# Mutating a minibinder against a Bacteroidota DUF3822 family protein

Target, a DUF3822 family protein (possibly a single domain): MATGNNTWPEGWHALASLDPKPGDVQMVAIYGQEGVNHCALLTANHQPVSQPGHCSLDDFQQWHKATQIPVHEFHVVDEAAWFPAGWVDQANDWMSPLGDGPWSRQLIDDGMELIHRTAIAPDTSMPLMASNANRWLKAKQGNAVQVYRHGNYLEVAVIEDGKITMHNHNHASSGHDVAYLIMLAYDQCNLAQESMPMRWEGDPDMATWTVLEQFVHQVQRDGSDAWQAYKVMLNQA

Starting binder: SEISRFFVKLELDDDEELYVRIFEDDGEVVVIIFDEDGKIVDAFFARGPPDSDYDPALELARRLAELYRR

All structures and binding outcomes here were predicted computationally, and none was measured.

## Trial 1

The starting design, the first baseline, received F23V, E28D, D42V and L67A. Binder Phe23 and Glu28 had touched target Trp87, Asp42 had hydrogen-bonded to target Asn168 and Asn170, and Leu67 had rested on a target helix.

The variant was predicted to underperform the baseline badly and could not be placed reliably. Shrinking hydrophobic side chains and removing a hydrogen-bond acceptor may both have contributed.

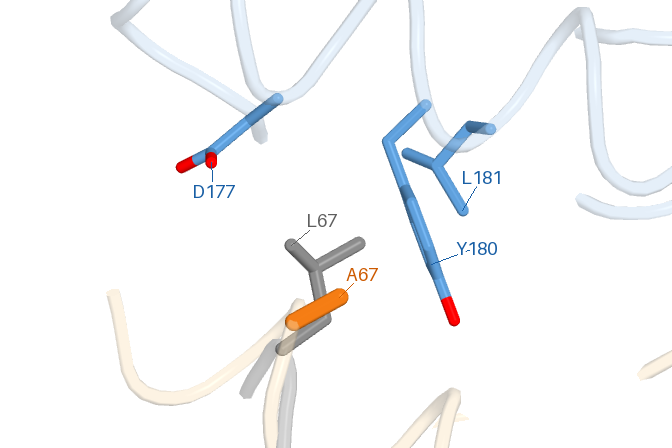
L67A overlaid on the baseline pose, with the old side chain gray, the new orange, and target Asp177, Tyr180 and Leu181 blue. The close-ups each come from a single predicted structure, whose polar contacts are dashed; the text counts only contacts that most of the models share.

## Trial 2

The mutations were I3V, F34W, F45L and R47D. Binder Ile3 had touched target Trp87, Phe34 target Leu98, and Phe45 target Trp82 and Met112, while Arg47 formed a salt bridge with target Asp110.

The variant was expected to fall far short of the baseline. No dependable complex emerged, but the charge reversal near target Asp110 and the lost aromatic ring were plausible causes.

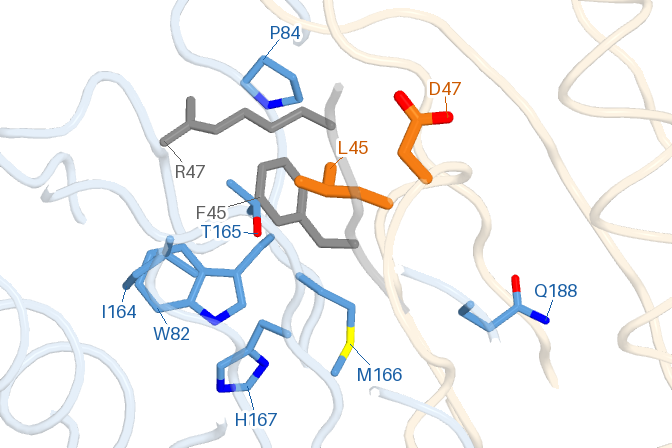
F45L and R47D overlaid near target Trp82, Pro84 and Thr165.

## Trial 3

A46G, G48N and D51L altered the binder's fourth strand and the following loop. Ala46 had grazed target Thr165 and Met166; Gly48 and Asp51 had no consistent partners.

The predicted effect on binding was favorable, and all three mutations entered the baseline. Binder Asn48 hydrogen-bonded to target Glu160, and Leu51 settled against target Met166, Gln188 and Cys189. Giving an idle loop both polar and hydrophobic contacts probably helped, although no mutation was tested alone.

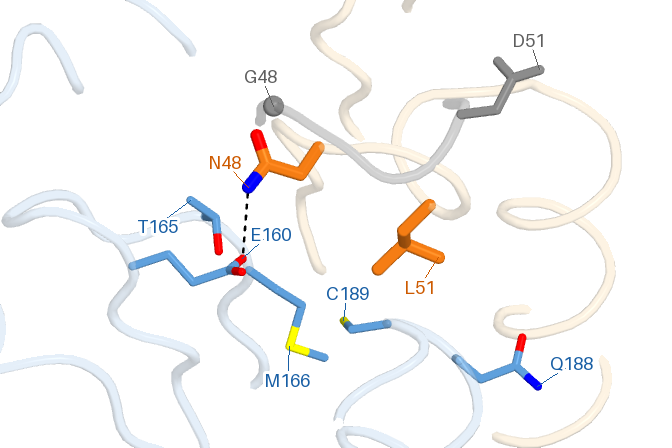
D51L and G48N in the new pose beside target Glu160, Met166 and Cys189.

## Trial 4

This trial combined R21T, E28A, I32L and R47S. Binder Arg21 had touched target Pro97, Glu28 target Trp87, Ile32 target Ala81 and Phe83, and Arg47 target Asp110.

Modelled binding deteriorated sharply, leaving no trustworthy placement. The contacts could not show which mutation was responsible.

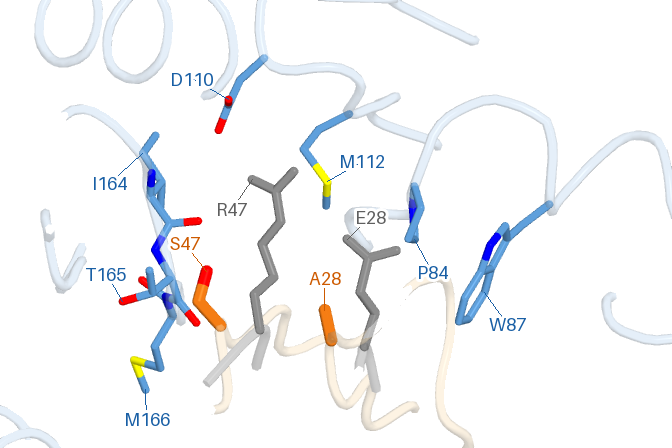
R47S and E28A overlaid near target Trp87, Asp110 and Thr165.

## Trial 5

Next came I40L, F44N and F45Y. Binder Ile40 had lain against target Glu79, Leu98 and Trp103, Phe44 against target Asn168, and Phe45 alongside target His167, pairing backbone to backbone.

The variant greatly underperformed the baseline in the prediction, and its position was uncertain. Asparagine suits strands less well than phenylalanine and might have unsettled the pairing, but its effect was not isolated.

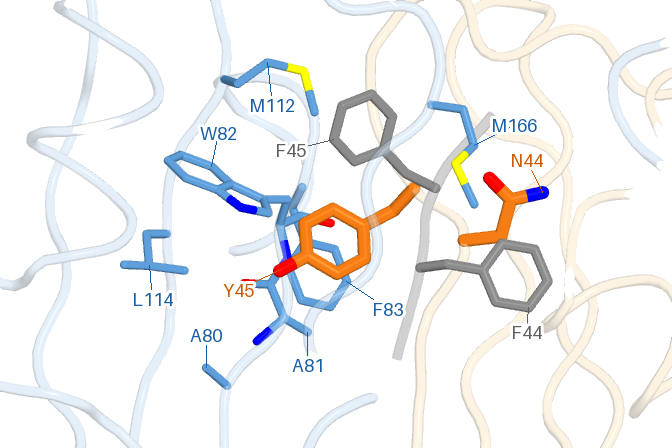
F45Y and F44N overlaid near target Trp82, Met112 and Met166.

## Trial 6

The set comprised F23M, I40Y, R47K and L60V. Binder Phe23 had met target Phe83, Trp87 and Trp94, Ile40 target Trp103, Arg47 target Asp110, and Leu60 target Leu184.

Binding was expected to fall well below the baseline's, and no reliable arrangement appeared. Methionine and valine preserved hydrophobicity but changed shape, which may have loosened the fit.

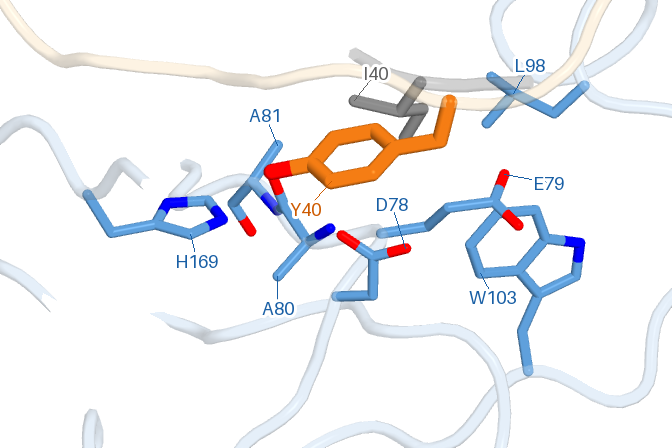
I40Y overlaid near target Glu79, Leu98 and Trp103.

## Trial 7

I40L and F45Y returned, now with L67Y. Binder Ile40 had contacted target Trp103, Phe45 target Met112, and Leu67 target Tyr180 and Leu181.

The computed effect was strongly unfavorable. With no credible complex to inspect, the loss went unexplained.

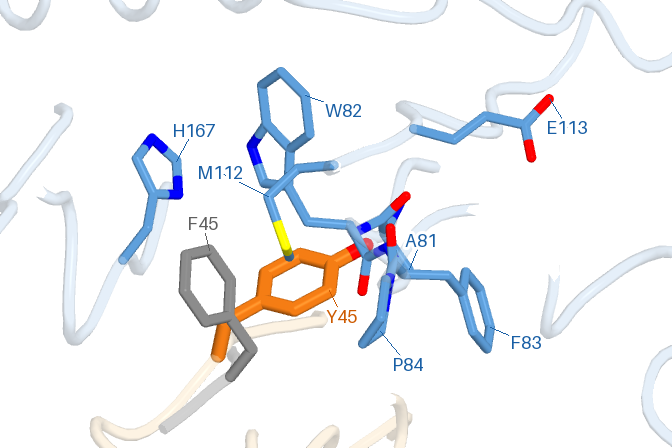
F45Y overlaid near target Trp82, Pro84 and Met112.

## Trial 8

The mutations were E28L, I40H and N48V. Binder Glu28 had touched target Pro84 and Trp87, Ile40 had reached target Leu98 and Trp103, and Asn48 had hydrogen-bonded to target Glu160.

Predicted binding deteriorated greatly. Binder Leu28 kept the old contacts, but His40 traded its hydrophobic partners for target Ala80, and Val48 could not hydrogen-bond through its side chain. Binder Arg47 also lost its salt bridge. The losses at positions 40 and 48 seemed the likeliest causes.

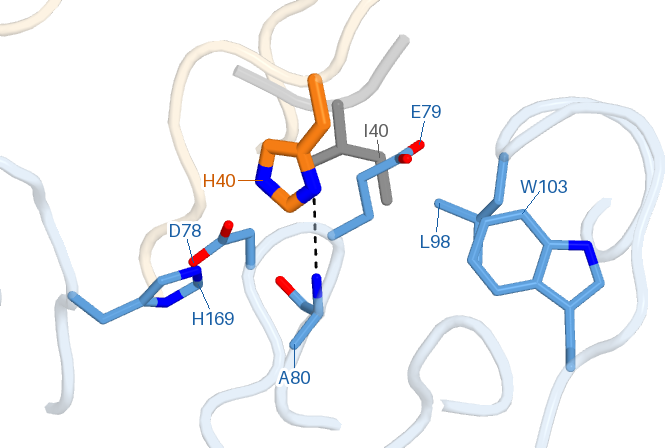
I40H beside target Glu79, Ala80, Leu98 and Trp103.

## Trial 9

This trial brought together E28A, R47S, P50A and L67Y. Binder Glu28 had touched target Pro84 and Trp87, Arg47 target Asp110 and Thr165, Pro50 target Cys189 and Asn190, and Leu67 target Tyr180 and Leu181.

The variant was predicted to outperform the baseline, and all four mutations were carried forward. Binder Tyr67 kept leucine's partners, added target Asn170 and Asp177, and hydrogen-bonded to the backbone of target His171. Binder Ser47 retained backbone pairing with target Thr165, so the lost salt bridge appeared dispensable here, while Arg21 gained one with target Asp93. Tyrosine's ring and hydroxyl plausibly suited this partly polar site, though the credit belonged to the whole set.

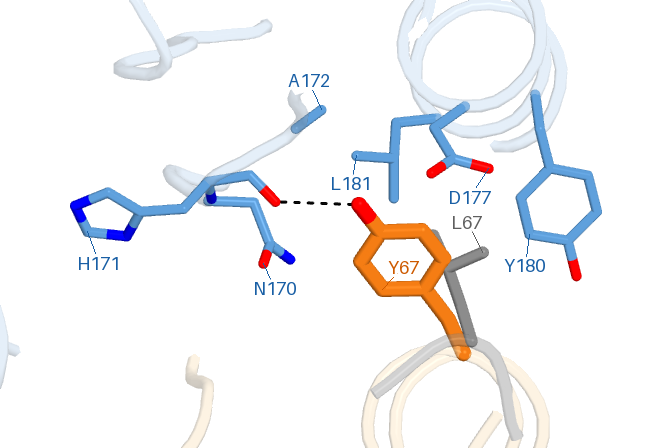
L67Y beside target His171, Asp177, Tyr180 and Leu181.

## Trial 10

I3Q, F45L and L64E followed. Binder Ile3 had rested on target Trp87 and Gln90, and Phe45 on target Pro84 and Met112; Leu64 had brushed target Leu181 and Leu184.

The variant was expected to fall far short of the baseline and had no convincing placement. A charge near target leucines and a smaller side chain at position 45 were both possible liabilities.

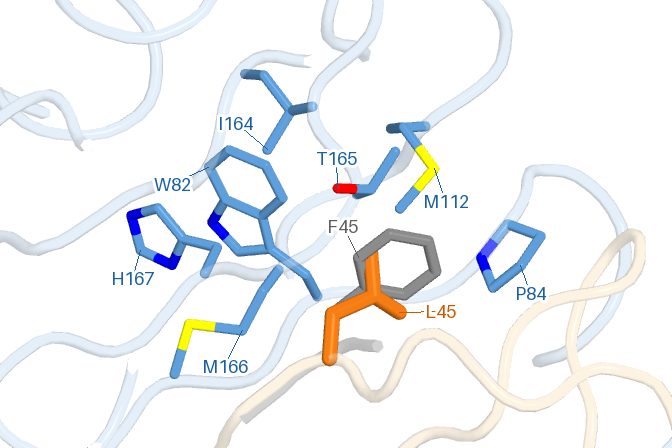
F45L overlaid near target Pro84, Met112 and His167.

## Trial 11

The set was R21D, V30W, F45I and Y67H. Binder Arg21 had paired with target Asp93, Val30 had nestled against target Trp82, Phe83 and Trp87, Phe45 against target Met112, and Tyr67 against target Tyr180.

The predicted effect was highly unfavorable, with the complex unresolved. Aspartate may have repelled target Asp93, and tryptophan may have overfilled valine's space.

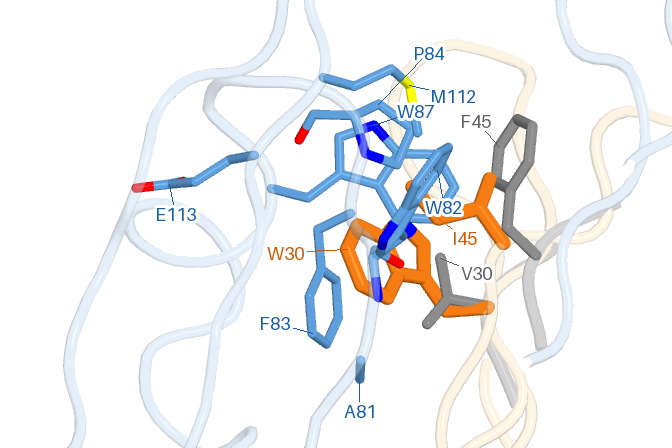
F45I and V30W overlaid near target Trp82, Phe83 and Trp87.

## Trial 12

Here the mutations were I3V, R21I and L60I. Binder Ile3 had touched target Trp87, Arg21 target Asp93 and Ser96, and Leu60 target Leu184 and Gln188.

Computed binding worsened markedly, and the binder's position was unclear. Isoleucine could not reproduce arginine's polar bonds, a possible cause, though the subtler mutations could also have mattered.

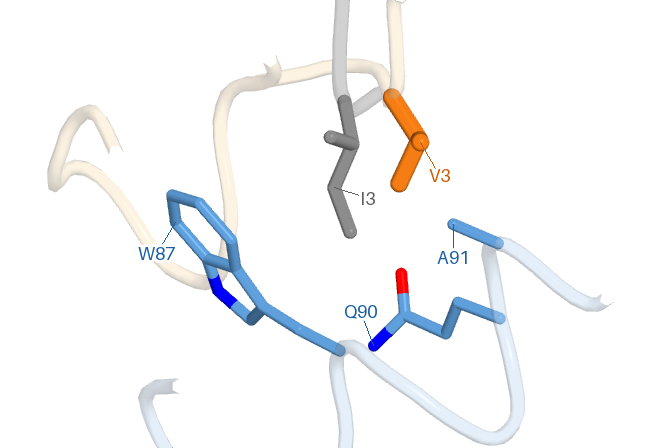
I3V overlaid near target Trp87, Gln90 and Ala91.

## Trial 13

This variant carried E24I, I32V, F34Y and S47A. Binder Ile32 and Phe34 had shared a hydrophobic patch around target Leu98, Glu24 had skimmed target Trp87, and Ser47 had paired with target Thr165.

It was predicted to underperform the baseline by a wide margin, without a dependable structure. Trimming isoleucine and adding a hydroxyl might have suited that patch poorly.

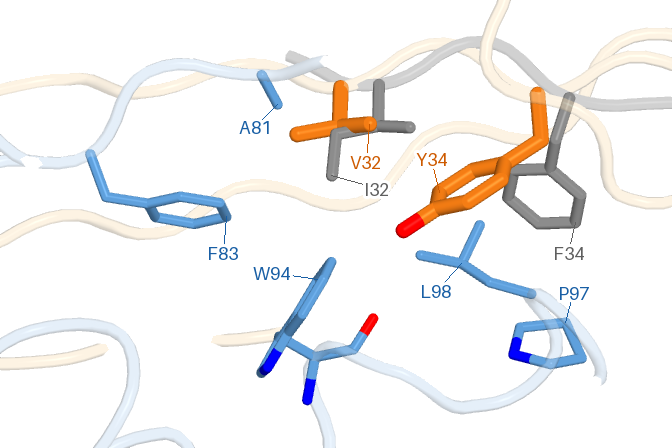
F34Y and I32V overlaid near target Phe83, Trp94 and Leu98.

## Trial 14

K39N, G46L and R63H were applied together. Binder Lys39 had touched target Glu79, Gly46 had grazed target Met166, and Arg63 had formed a salt bridge with target Asp187.

The variant was expected to fall short of the baseline. Binder Leu46 gained packing against target Met166, but His63 lacked the salt bridge, Asn39 scarcely reached target Glu79, and Asn48 lost its hydrogen bonds. The polar losses probably outweighed the added packing.

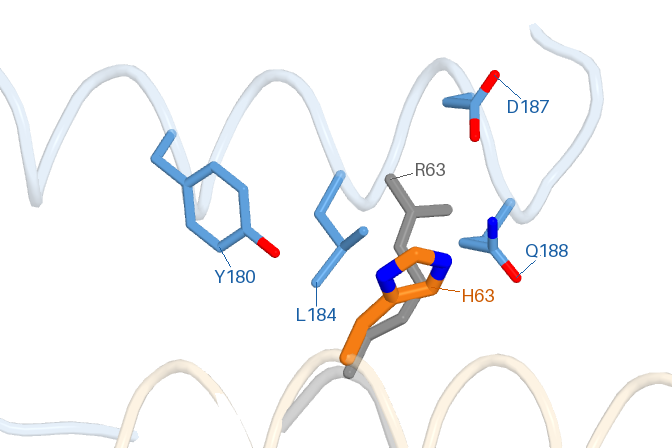
R63H beside target Leu184 and Asp187.

## Trial 15

The mutations were I3W, K39M, P56R and Y67E. Binder Ile3 had contacted target Trp87 and Gln90, Lys39 target Glu79, and Tyr67 target His171 and Asp177; Pro56 had brushed target Gln188.

The modelled effect was very unfavorable. Binder Glu67 put a negative charge near target Asp177, Trp3 touched target Ala91 instead of the old partners, and Arg21 lost its salt bridge. Charge repulsion likely contributed.

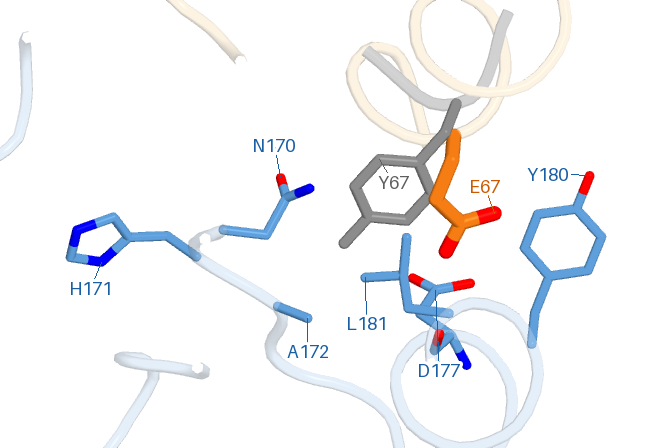
Y67E beside target Asp177, Tyr180 and Leu181.

## Trial 16

This trial introduced F23S, N48Y and L64T. Binder Phe23 had sat among target Phe83, Trp87 and Trp94, Asn48 had hydrogen-bonded to target Glu160, and Leu64 had made only glancing contacts.

Predicted binding deteriorated steeply, and no placement was convincing. Serine presumably left the aromatic patch uncovered, while tyrosine may have fitted the loop poorly.

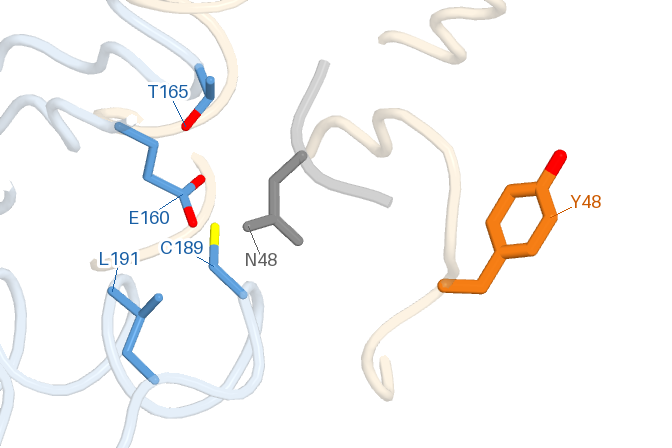
N48Y overlaid near target Glu160, Thr165 and Cys189.

## Trial 17

Next were R21Q, D25E, I32L and L51E. Binder Arg21 had engaged target Asp93, Asp25 target Trp87, Ile32 target Ala81, Phe83, Trp94 and Leu98, and Leu51 target Cys189.

The variant was predicted to underperform the baseline severely, in a different pose. Binder Gln21 moved to target Trp82 and Phe83, Leu32 kept only target Trp94, and neither new glutamate held a steady contact. The shift suggested that the original fit had been disrupted, without revealing by which mutation.

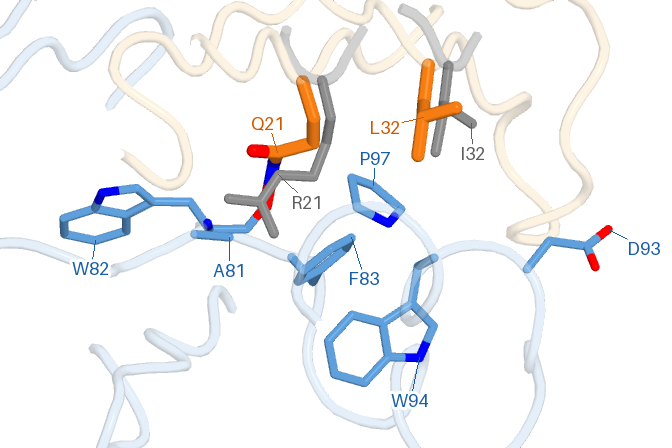
R21Q and I32L in the new pose beside target Trp82, Phe83 and Trp94.

## Trial 18

I40L and F45Y were joined by P56A and E59D. Binder Ile40 had touched target Glu79, Leu98 and Trp103, and Phe45 target Pro84 and Met112; Pro56 and Glu59 had skimmed target Gln188.

The variant was expected to roughly equal the baseline, which was retained. Binder Leu40 lost target Trp103, Tyr45 gained target Trp82, and Asp59 hydrogen-bonded to target Gln188, changes that perhaps cancelled out. Every mutation from trial 7 was present, suggesting that their effect depended on the surrounding sequence.

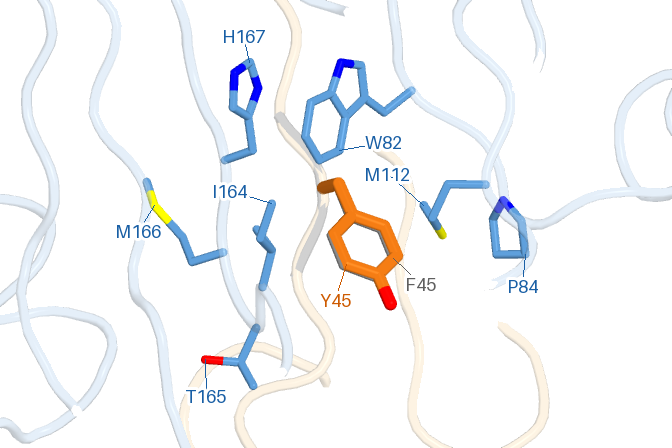
F45Y beside target Trp82, Pro84 and Met112.

## What the predictions favored

The best design came from trial 9 and was predicted to bind far better than the start. It carried E28A, A46G, R47S, G48N, P50A, D51L and L67Y.

Final binder: SEISRFFVKLELDDDEELYVRIFEDDGAVVVIIFDEDGKIVDAFFGSNPALSDYDPALELARRLAEYYRR

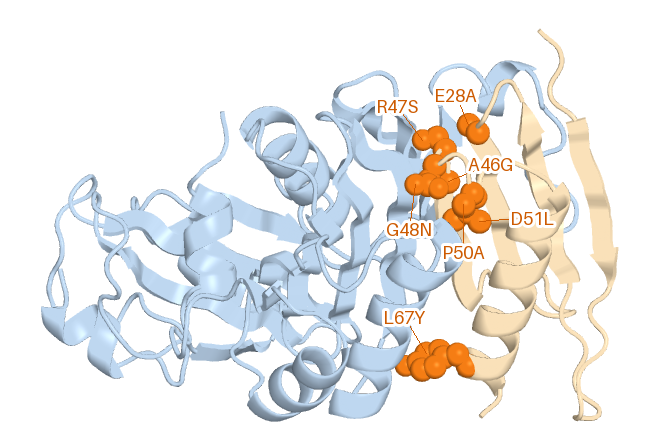
The final complex, with the target pale blue, the binder pale orange and side chains differing from the start as orange spheres.

Because mutations came in groups, preferences at single positions remained inferences. The predictions favored a binder strand and loop pairing with the backbone of target Thr165 and His167, with an aromatic ring at binder position 45. Alongside, hydrophobic binder residues Ile3, Phe23, Val30, Ile32, Phe34 and Ile40 covered the surface around target Phe83, Trp87, Trp94 and Leu98. Binder Leu51, Leu60 and Tyr67 lined the target helix from Asp177 to Cys189.

Polar partners completed the fit: binder Asp42 for target Asn168 and Asn170, binder Asn48 for target Glu160, and binder Arg21, Arg63 and Arg70 for target Asp93, Asp187 and Asp177, respectively. Small side chains sufficed at binder positions 28 and 47 in this design. The predictions disfavored sets that shrank or overfilled the hydrophobic contacts, removed those polar partners, or placed acidic side chains beside the target's aspartates.